Scientist: The target is a baseplate protein J-like domain-containing protein from Sphingomonadales.

Target sequence: MRKEQAILTQLEGIPASYPAVEGVTGSALAVAWQRIEYHIAFRYTPRSVEWRVLSTGCEFIPPLAPVTGIEIQVGDDAPYSPETGPLGGYILPCGLVTITGSVGAGPAPAAVLEAVRRYAKYIESGSKLPVGVNRFSSGDADVSIRGDQVSPSMAMANSGAGDLLRPFRRVF

Starting minibinder: HHHHHDAEVVVETYDDGLIIWTITYPDGREVVFAFPAPDEEDPDDELTIRFAEPDKNGQPMIEQTWTRLNN

A model of the two together, with the target as the first chain:
Amino acid sequence: MRKEQAILTQLEGIPASYPAVEGVTGSALAVAWQRIEYHIAFRYTPRSVEWRVLSTGCEFIPPLAPVTGIEIQVGDDAPYSPETGPLGGYILPCGLVTITGSVGAGPAPAAVLEAVRRYAKYIESGSKLPVGVNRFSSGDADVSIRGDQVSPSMAMANSGAGDLLRPFRRVF
Amino acid sequence: HHHHHDAEVVVETYDDGLIIWTITYPDGREVVFAFPAPDEEDPDDELTIRFAEPDKNGQPMIEQTWTRLNN
């Protein structure tokens, strides 16, 4: 059953740094953390977020966790802190709602840290082959990705990270 | 050097579905991110990804917009 509410846009901050993992540095560390956090829908490093939701008035369960700060705004009304609901989400009014806040808190479990290490080593190994490289100037960084593409989780399996992450994946 | 004042964006796509974006600003600062491909369980959606304006503290922001596929 699909959710009754539609998320129209999500803004998510890119952390300046991620928790250190032994033997891994630089961009491979960042890529590994980002991919793993997307895979499990859980964030261990703080960042700003914003959602624009077409709300039916049902309880909103954020697609990211843990939420560490949240405010709701409808139109030009003053922002306010929403009530929580029985599912651990937030009660939204009907209509177009802007939700601003922050997500991400550590520490990461040991299994997640090992998954990050494996993924980062996979990135560094060169086992995957590039199939395209595109270069743009600033302001041209808009990319559309169609929903009919094959799942990107092949890297999770190939790295051995995915096996460690099954207990941590959020279903929402 | 006509590109000196522009940020350079490099998008690398790999045969395992990994897509890595690297943004290099004129001052040499580099921001890297990797997003998953769209969820195959909802093939009717198109996901647009772009850099958005930084937040109030200067944190780089990624905007994701979902649009119903028209095919």
């Amino acid at each position: 059953m699909r959710k009754e509410q539609a998320i129209l846009t999500q803004l998510e901050g890119i952390p300046a740094s991620y928790p250190a993992v032994e033997g891994v540095t630089g961009s491979a560390l960042a890529v590994a953390w980002q991919r793993i956090e997307y895979h499990i829908a859980f964030r261990y490093t703080p960042r700003s977020v914003e959602w624009r939701v077409l709300s039916t008035g049902c309880e909103f369960i954020p697609p990211l966790a843990p939420v560490t700060g949240i405010e709701i705004q409808v139109g030009d009304d003053a922002p306010y802190s929403p009530e929580t609901g029985p599912l651990g989400g937030y009660i939204l009014p009907c209509g177009l709602v802007t939700i601003t806040g922050s997500v991400g808190a550590g520490p990461a479990p040991a299994a997640v840290l090992e998954a990050v290490r494996r993924y980062a080593k996979y990135i560094e190994s060169g086992s995957k082959l590039p199939v395209g490289v595109n270069r743009f100037s600033s302001g041209d960084a808009d990319v559309s990705i169609r929903g009919d593409q094959v799942s990107p989780s092949m890297a999770m399996a190939n790295s051995g990270a995915g096996d460690l992450l099954r207990p941590f994946r959020r279903v929402f | 050097h006509h590109h000196h004042h522009d940020a350079e964006v490099v998008v690398e796509t790999y045969d395992d579905g990994l897509i890595i974006w690297t943004i290099t600003y004129p001052d040499g600062r580099e921001v890297v991110f990797a997003f998953p491909a769209p969820d195959e369980e909802d093939p009717d959606d198109e996901l647009t990804i772009r850099f958005a304006e930084p937040d109030k503290n200067g944190q780089p922001m990624i905007e994701q917009t979902w649009t119903r596929l028209n095919n």

Colleague: All structures and outcomes here are computed predictions, untested by experiment.

Scientist: Binder Ile19 grazes target Ile145, while Ala34 meets target Gln34 and Arg35. Are I19V and A34Y together a help, a hindrance, or neither?

Colleague: A predicted hindrance. Tyr34 adds packing against target Gln34 and Tyr38, but Val19 has no steady partner and binder Leu18 leaves target Arg35. The ring may crowd that area.

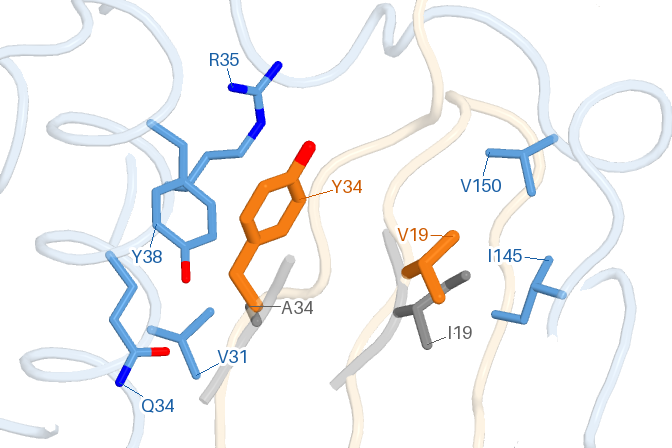
A34Y and I19V, old side chains gray and new ones orange, with target Val31, Gln34, Arg35, Tyr38 and Ile145 in blue. Only one of the repeated predictions is pictured each time, with dashes for its possible hydrogen bonds; the text counts only contacts that most of the models share.

Scientist: Binder Ile20 rests on target Val31, and Met61 on target Leu11, Glu12, Gly13 and Ser48. If I introduce I20M and M61L, does binding go down?

Colleague: Yes, predicted binding drops sharply. No reliable bound arrangement emerges to show why, though one site or both may need a particular hydrophobic shape.

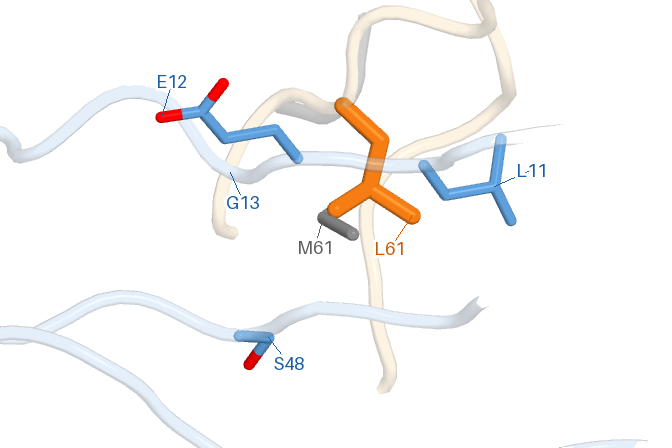
M61L with target Leu11, Glu12, Gly13 and Ser48.

Scientist: Binder Leu47 and Ile62 make backbone hydrogen bonds to target Ile145 and Glu12, respectively. How does L47V with I62L rank against the baseline, still our starting design?

Colleague: About level in the predictions. Both bonds persist, and Leu62 keeps the packing against target Ile14. Backbone pairing probably tolerates these conservative substitutions.

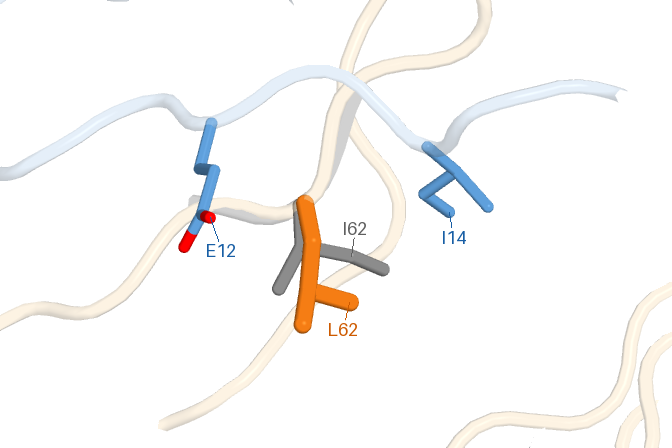
I62L with target Glu12 and Ile14.

Scientist: Binder His5 has no steady target contact. Does the H5G variant hold on more tightly?

Colleague: Seemingly not; its modelled grip stays similar. Gly5 only brushes target Ser138, so this loop position probably contributes little.

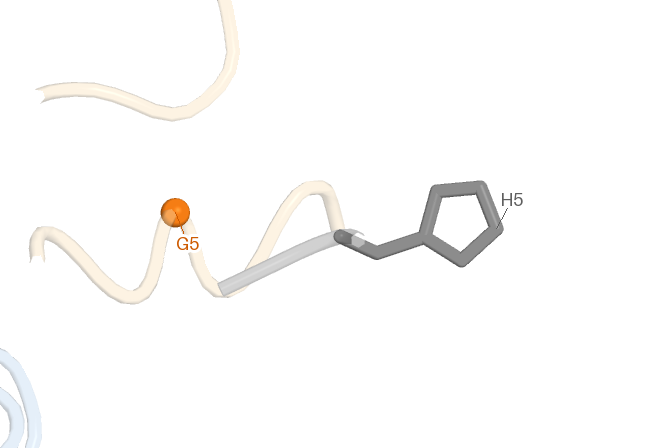
H5G, with the old binder laid onto the new pose and no target residue close enough to draw.

Scientist: Binder Val31 touches target Ile14, while Trp66 lies along target Ile7 through Gln10. What consequence do V31L and W66Q have?

Colleague: Predicted binding is essentially unchanged. Leu31 still meets target Ile14, and Gln66 trades the tryptophan's contacts for a hydrogen bond to target Tyr38, which may compensate.

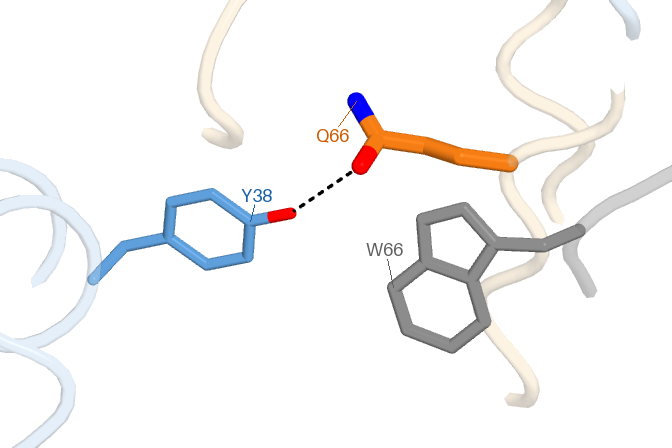
W66Q with target Tyr38, the old binder laid onto the new pose.

Scientist: Binder Ala34 sits against target Arg35, and Pro43 against target Asp148. Which way does affinity move with A34K and P43T?

Colleague: Steeply downward in the prediction, with no dependable placement of the binder. Lysine might repel target Arg35, or losing proline might loosen the loop; the pair leaves the cause open.

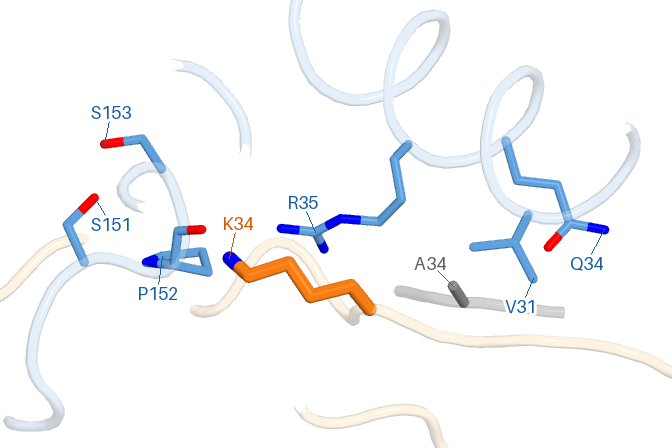
A34K laid onto the earlier design's pose, near target Gln34, Arg35 and Ser151 through Ser153.

Scientist: Binder Thr13 pairs with target Val131 and Gly132, while Leu18 touches target Arg35 and Lys128. What is your verdict on T13F with L18F?

Colleague: A hindrance to computed binding. Phe13 reaches target Ile145 and Phe18 reaches target Tyr119 and Ile123, but binder Asp15 loses its backbone pairing with target Leu129. Fitting the rings may disturb their neighbours.

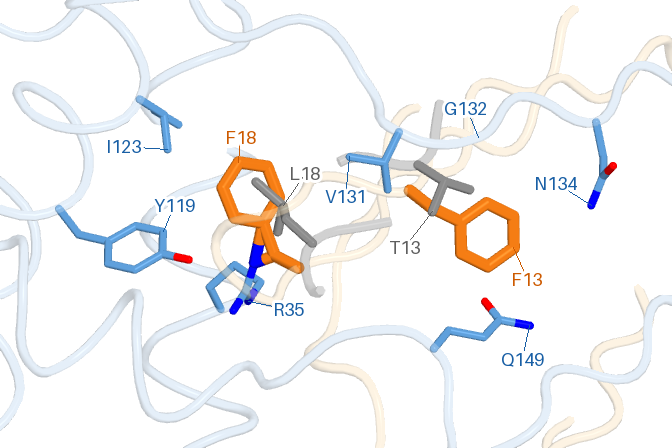
T13F and L18F with target Arg35, Tyr119, Ile123, Val131 and Gly132.

Scientist: Binder Ala37 skims target Arg35, and Glu46 leans on target Ser144. If I introduce A37W and E46Y, does binding fall?

Colleague: No, it is predicted to hold steady. Trp37 covers target Ile145 through Gly147 and Val150, and Tyr46 meets target Arg146. The contacts don't explain why that extra packing brings no gain.

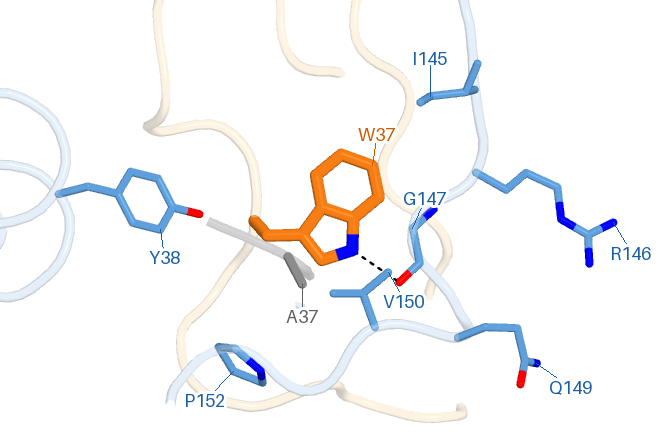
A37W with target Tyr38, Ile145, Arg146, Gly147 and Val150.

Scientist: Binder Val31 contacts target Ile14, while Leu69 hardly reaches target Arg146. Where does the variant with V31N and L69M rank?

Colleague: Below the baseline in predicted binding. Neither new residue keeps a steady contact, and binder Glu8 loses its salt bridge to target Arg135. Since leucine is tolerated at binder position 31, losing hydrophobic character there is a plausible cause.

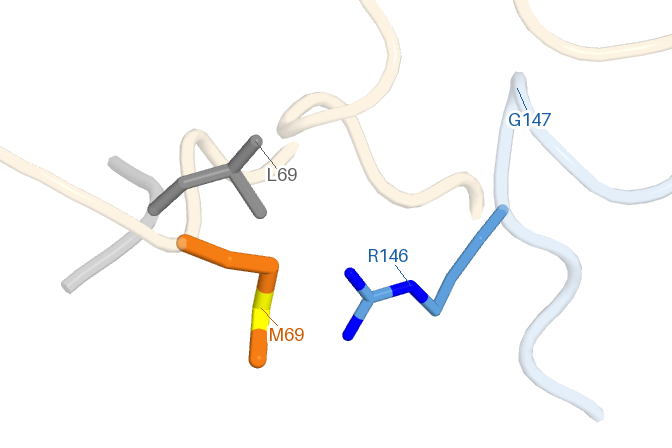
L69M with target Arg146 and Gly147.

Scientist: Binder Phe33 rests on target Ile14, and Asp45 pairs with target Gly147 through the backbone. Does the variant with F33S and D45Y hold on more tightly?

Colleague: Seemingly yes, as modelled, and it becomes the baseline. Ser33 hydrogen-bonds to target Gln34, Tyr45 keeps the backbone pairing, and binder Asp39 gains a salt bridge to target Arg35. The acidic loop may settle better, but neither substitution can take sole credit.

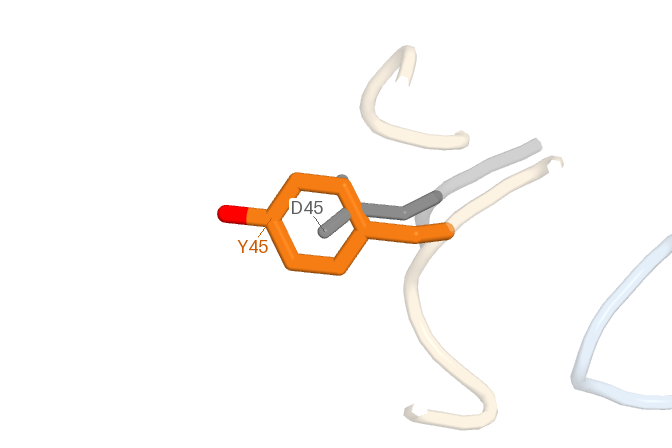
D45Y, with no target residue close enough to draw.

Scientist: Binder Pro43 now has both packing and a backbone bond with target Asp148, and Glu63 touches target Leu11. What do P43D and E63Q do to binding?

Colleague: It is predicted to weaken. Gln63 retains its contact, but Asp43 has no steady partner. Both variants that replace this proline fare worse, suggesting it shapes the loop, although each carries another substitution.

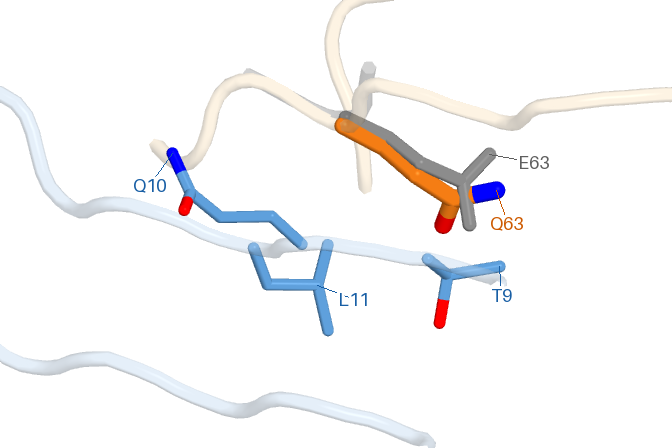
E63Q with target Thr9, Gln10 and Leu11.

Scientist: Binder Ser33 bonds to target Gln34, and Phe51 currently has no stable contact. Which direction does affinity move with S33F and F51L?

Colleague: Upward, by prediction, so both carry forward. The restored Phe33 lies against target Ile14 and Tyr38, while Leu51 grazes target Ser138 and Ala141. Aromatic packing may help, but paired variants improve with either serine or phenylalanine here, so neither is established as superior.

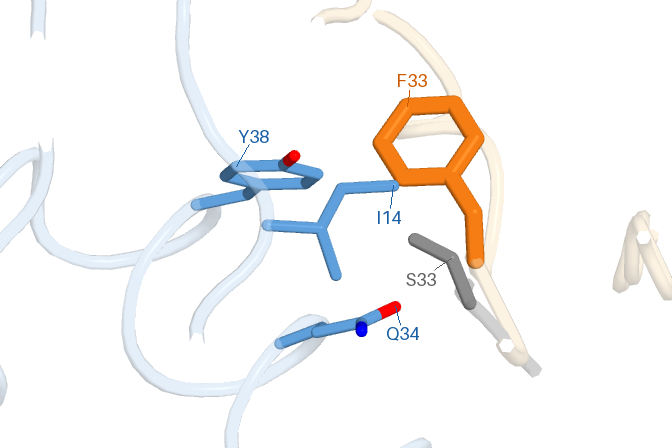
S33F with target Ile14, Gln34 and Tyr38.

Scientist: Binder Phe35 touches target Ile145, and its backbone bonds to target Arg35. Is F35P a help, a hindrance, or neither?

Colleague: A predicted help, and it joins the baseline. Pro35 only brushes target Arg35 and Tyr38, but binder Glu8 gains a salt bridge to target Arg135, and binder Val32 meets target Val31. Proline restricts the backbone, perhaps favoring a loop shape that seats other residues better.

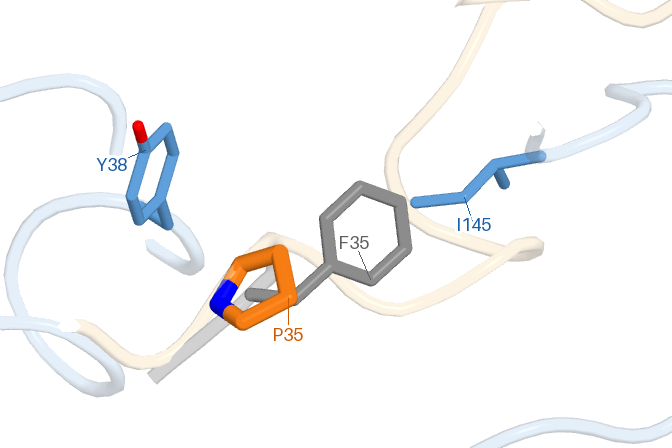
F35P with target Tyr38 and Ile145.

Scientist: Binder His5 skims target Ser138, whose backbone pairs with binder Ala7. If I introduce H5Q and A7Q, does binding go down?

Colleague: No, computed binding holds steady. Gln5 has no lasting contact, and Gln7 keeps the pairing while adding some packing. The backbone bond probably matters more than the side chain.

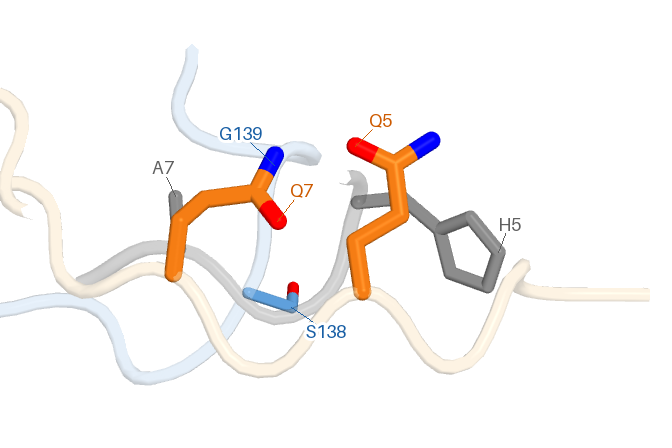
A7Q and H5Q with target Ser138 and Gly139.

Scientist: Binder Asp15 hydrogen-bonds to target Leu129, and Gln59 lies on target Gly13 and Ile14. How does D15A with Q59E rank?

Colleague: Roughly level with the baseline in the predictions, so neither is kept. Ala15 merely grazes target Val131, and Glu59 target Ile14. The lost contacts appear dispensable in this design.

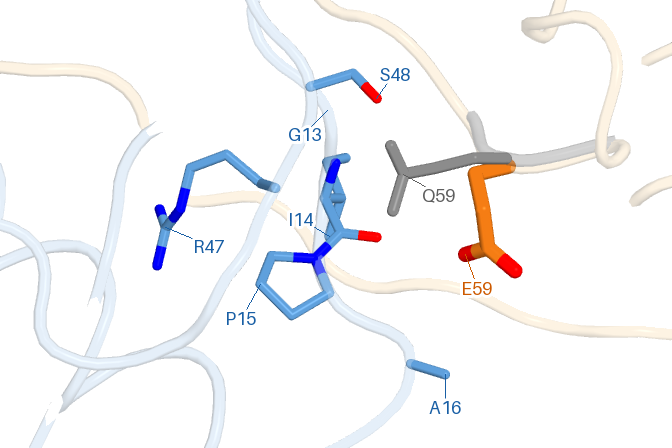
Q59E with target Gly13, Ile14, Arg47 and Ser48.

Scientist: Binder Glu41 lightly touches target Ile145 and Gly147, and Arg50 forms a salt bridge with target Asp142. Does the variant with E41V and R50M grip more tightly?

Colleague: Seemingly yes, in the prediction, and both are kept. Val41 settles against target Ile145 and Gly147, Met50 touches target Asp142 without the salt bridge, and binder Tyr45 gains a hydrogen bond to target Glu4. Valine plausibly suits that nonpolar spot better than glutamate, though its effect is not isolated.

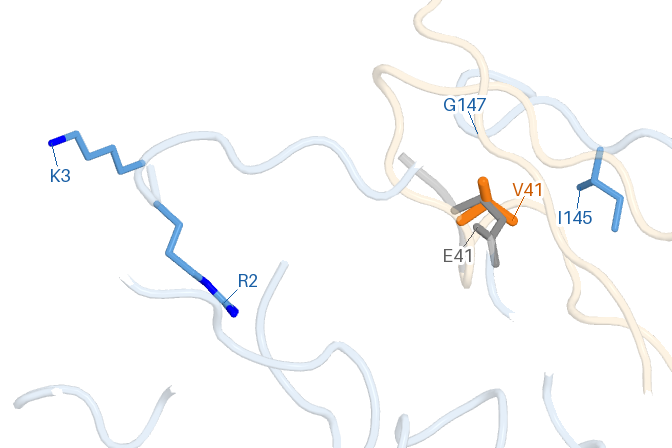
E41V with target Arg2, Lys3, Ile145 and Gly147.

Scientist: Which design ranks best overall?

Colleague: That one, with F35P, E41V, D45Y, R50M and F51L, is predicted to bind far better than the start.

Its sequence: HHHHHDAEVVVETYDDGLIIWTITYPDGREVVFAPPAPDEVDPDYELTIMLAEPDKNGQPMIEQTWTRLNN

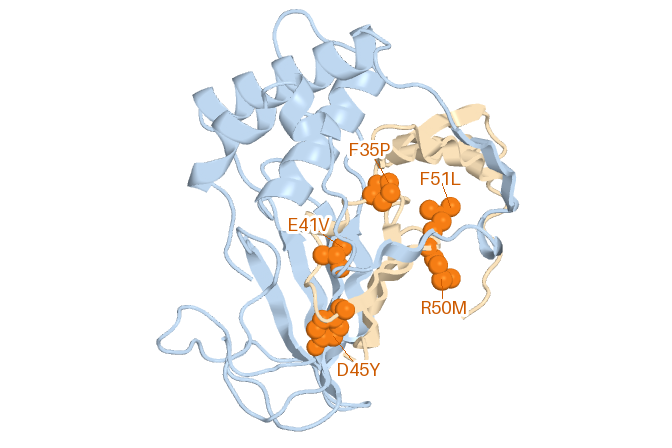
The final complex, with the target pale blue, the binder pale orange and side chains that differ from the start as orange spheres.

Scientist: So what does this target want from a binder?

Colleague: The predictions favor backbone pairing along three stretches. Binder residues 7 to 15 follow target Ser138 back to Leu129, binder 45 to 49 follow target Gly147 to Val143, and binder 60 to 64 follow target Ile14 to Gln10. Hydrophobic side chains at binder positions 31, 33 and 62 gather around target Ile14, although serine is also accommodated at 33.

The clearest single preference is proline at binder position 35. In combination, the predictions also favor uncharged Val41, Tyr45, Met50 and Leu51 on the binder.

With the caution that these come from paired substitutions, they favor keeping binder Ala34 small and retaining Ile20, Pro43 and Met61. They disfavor asparagine at binder position 31 and aromatic rings at both 13 and 18. Extra packing alone does not reliably improve predicted binding, particularly when it costs a backbone bond.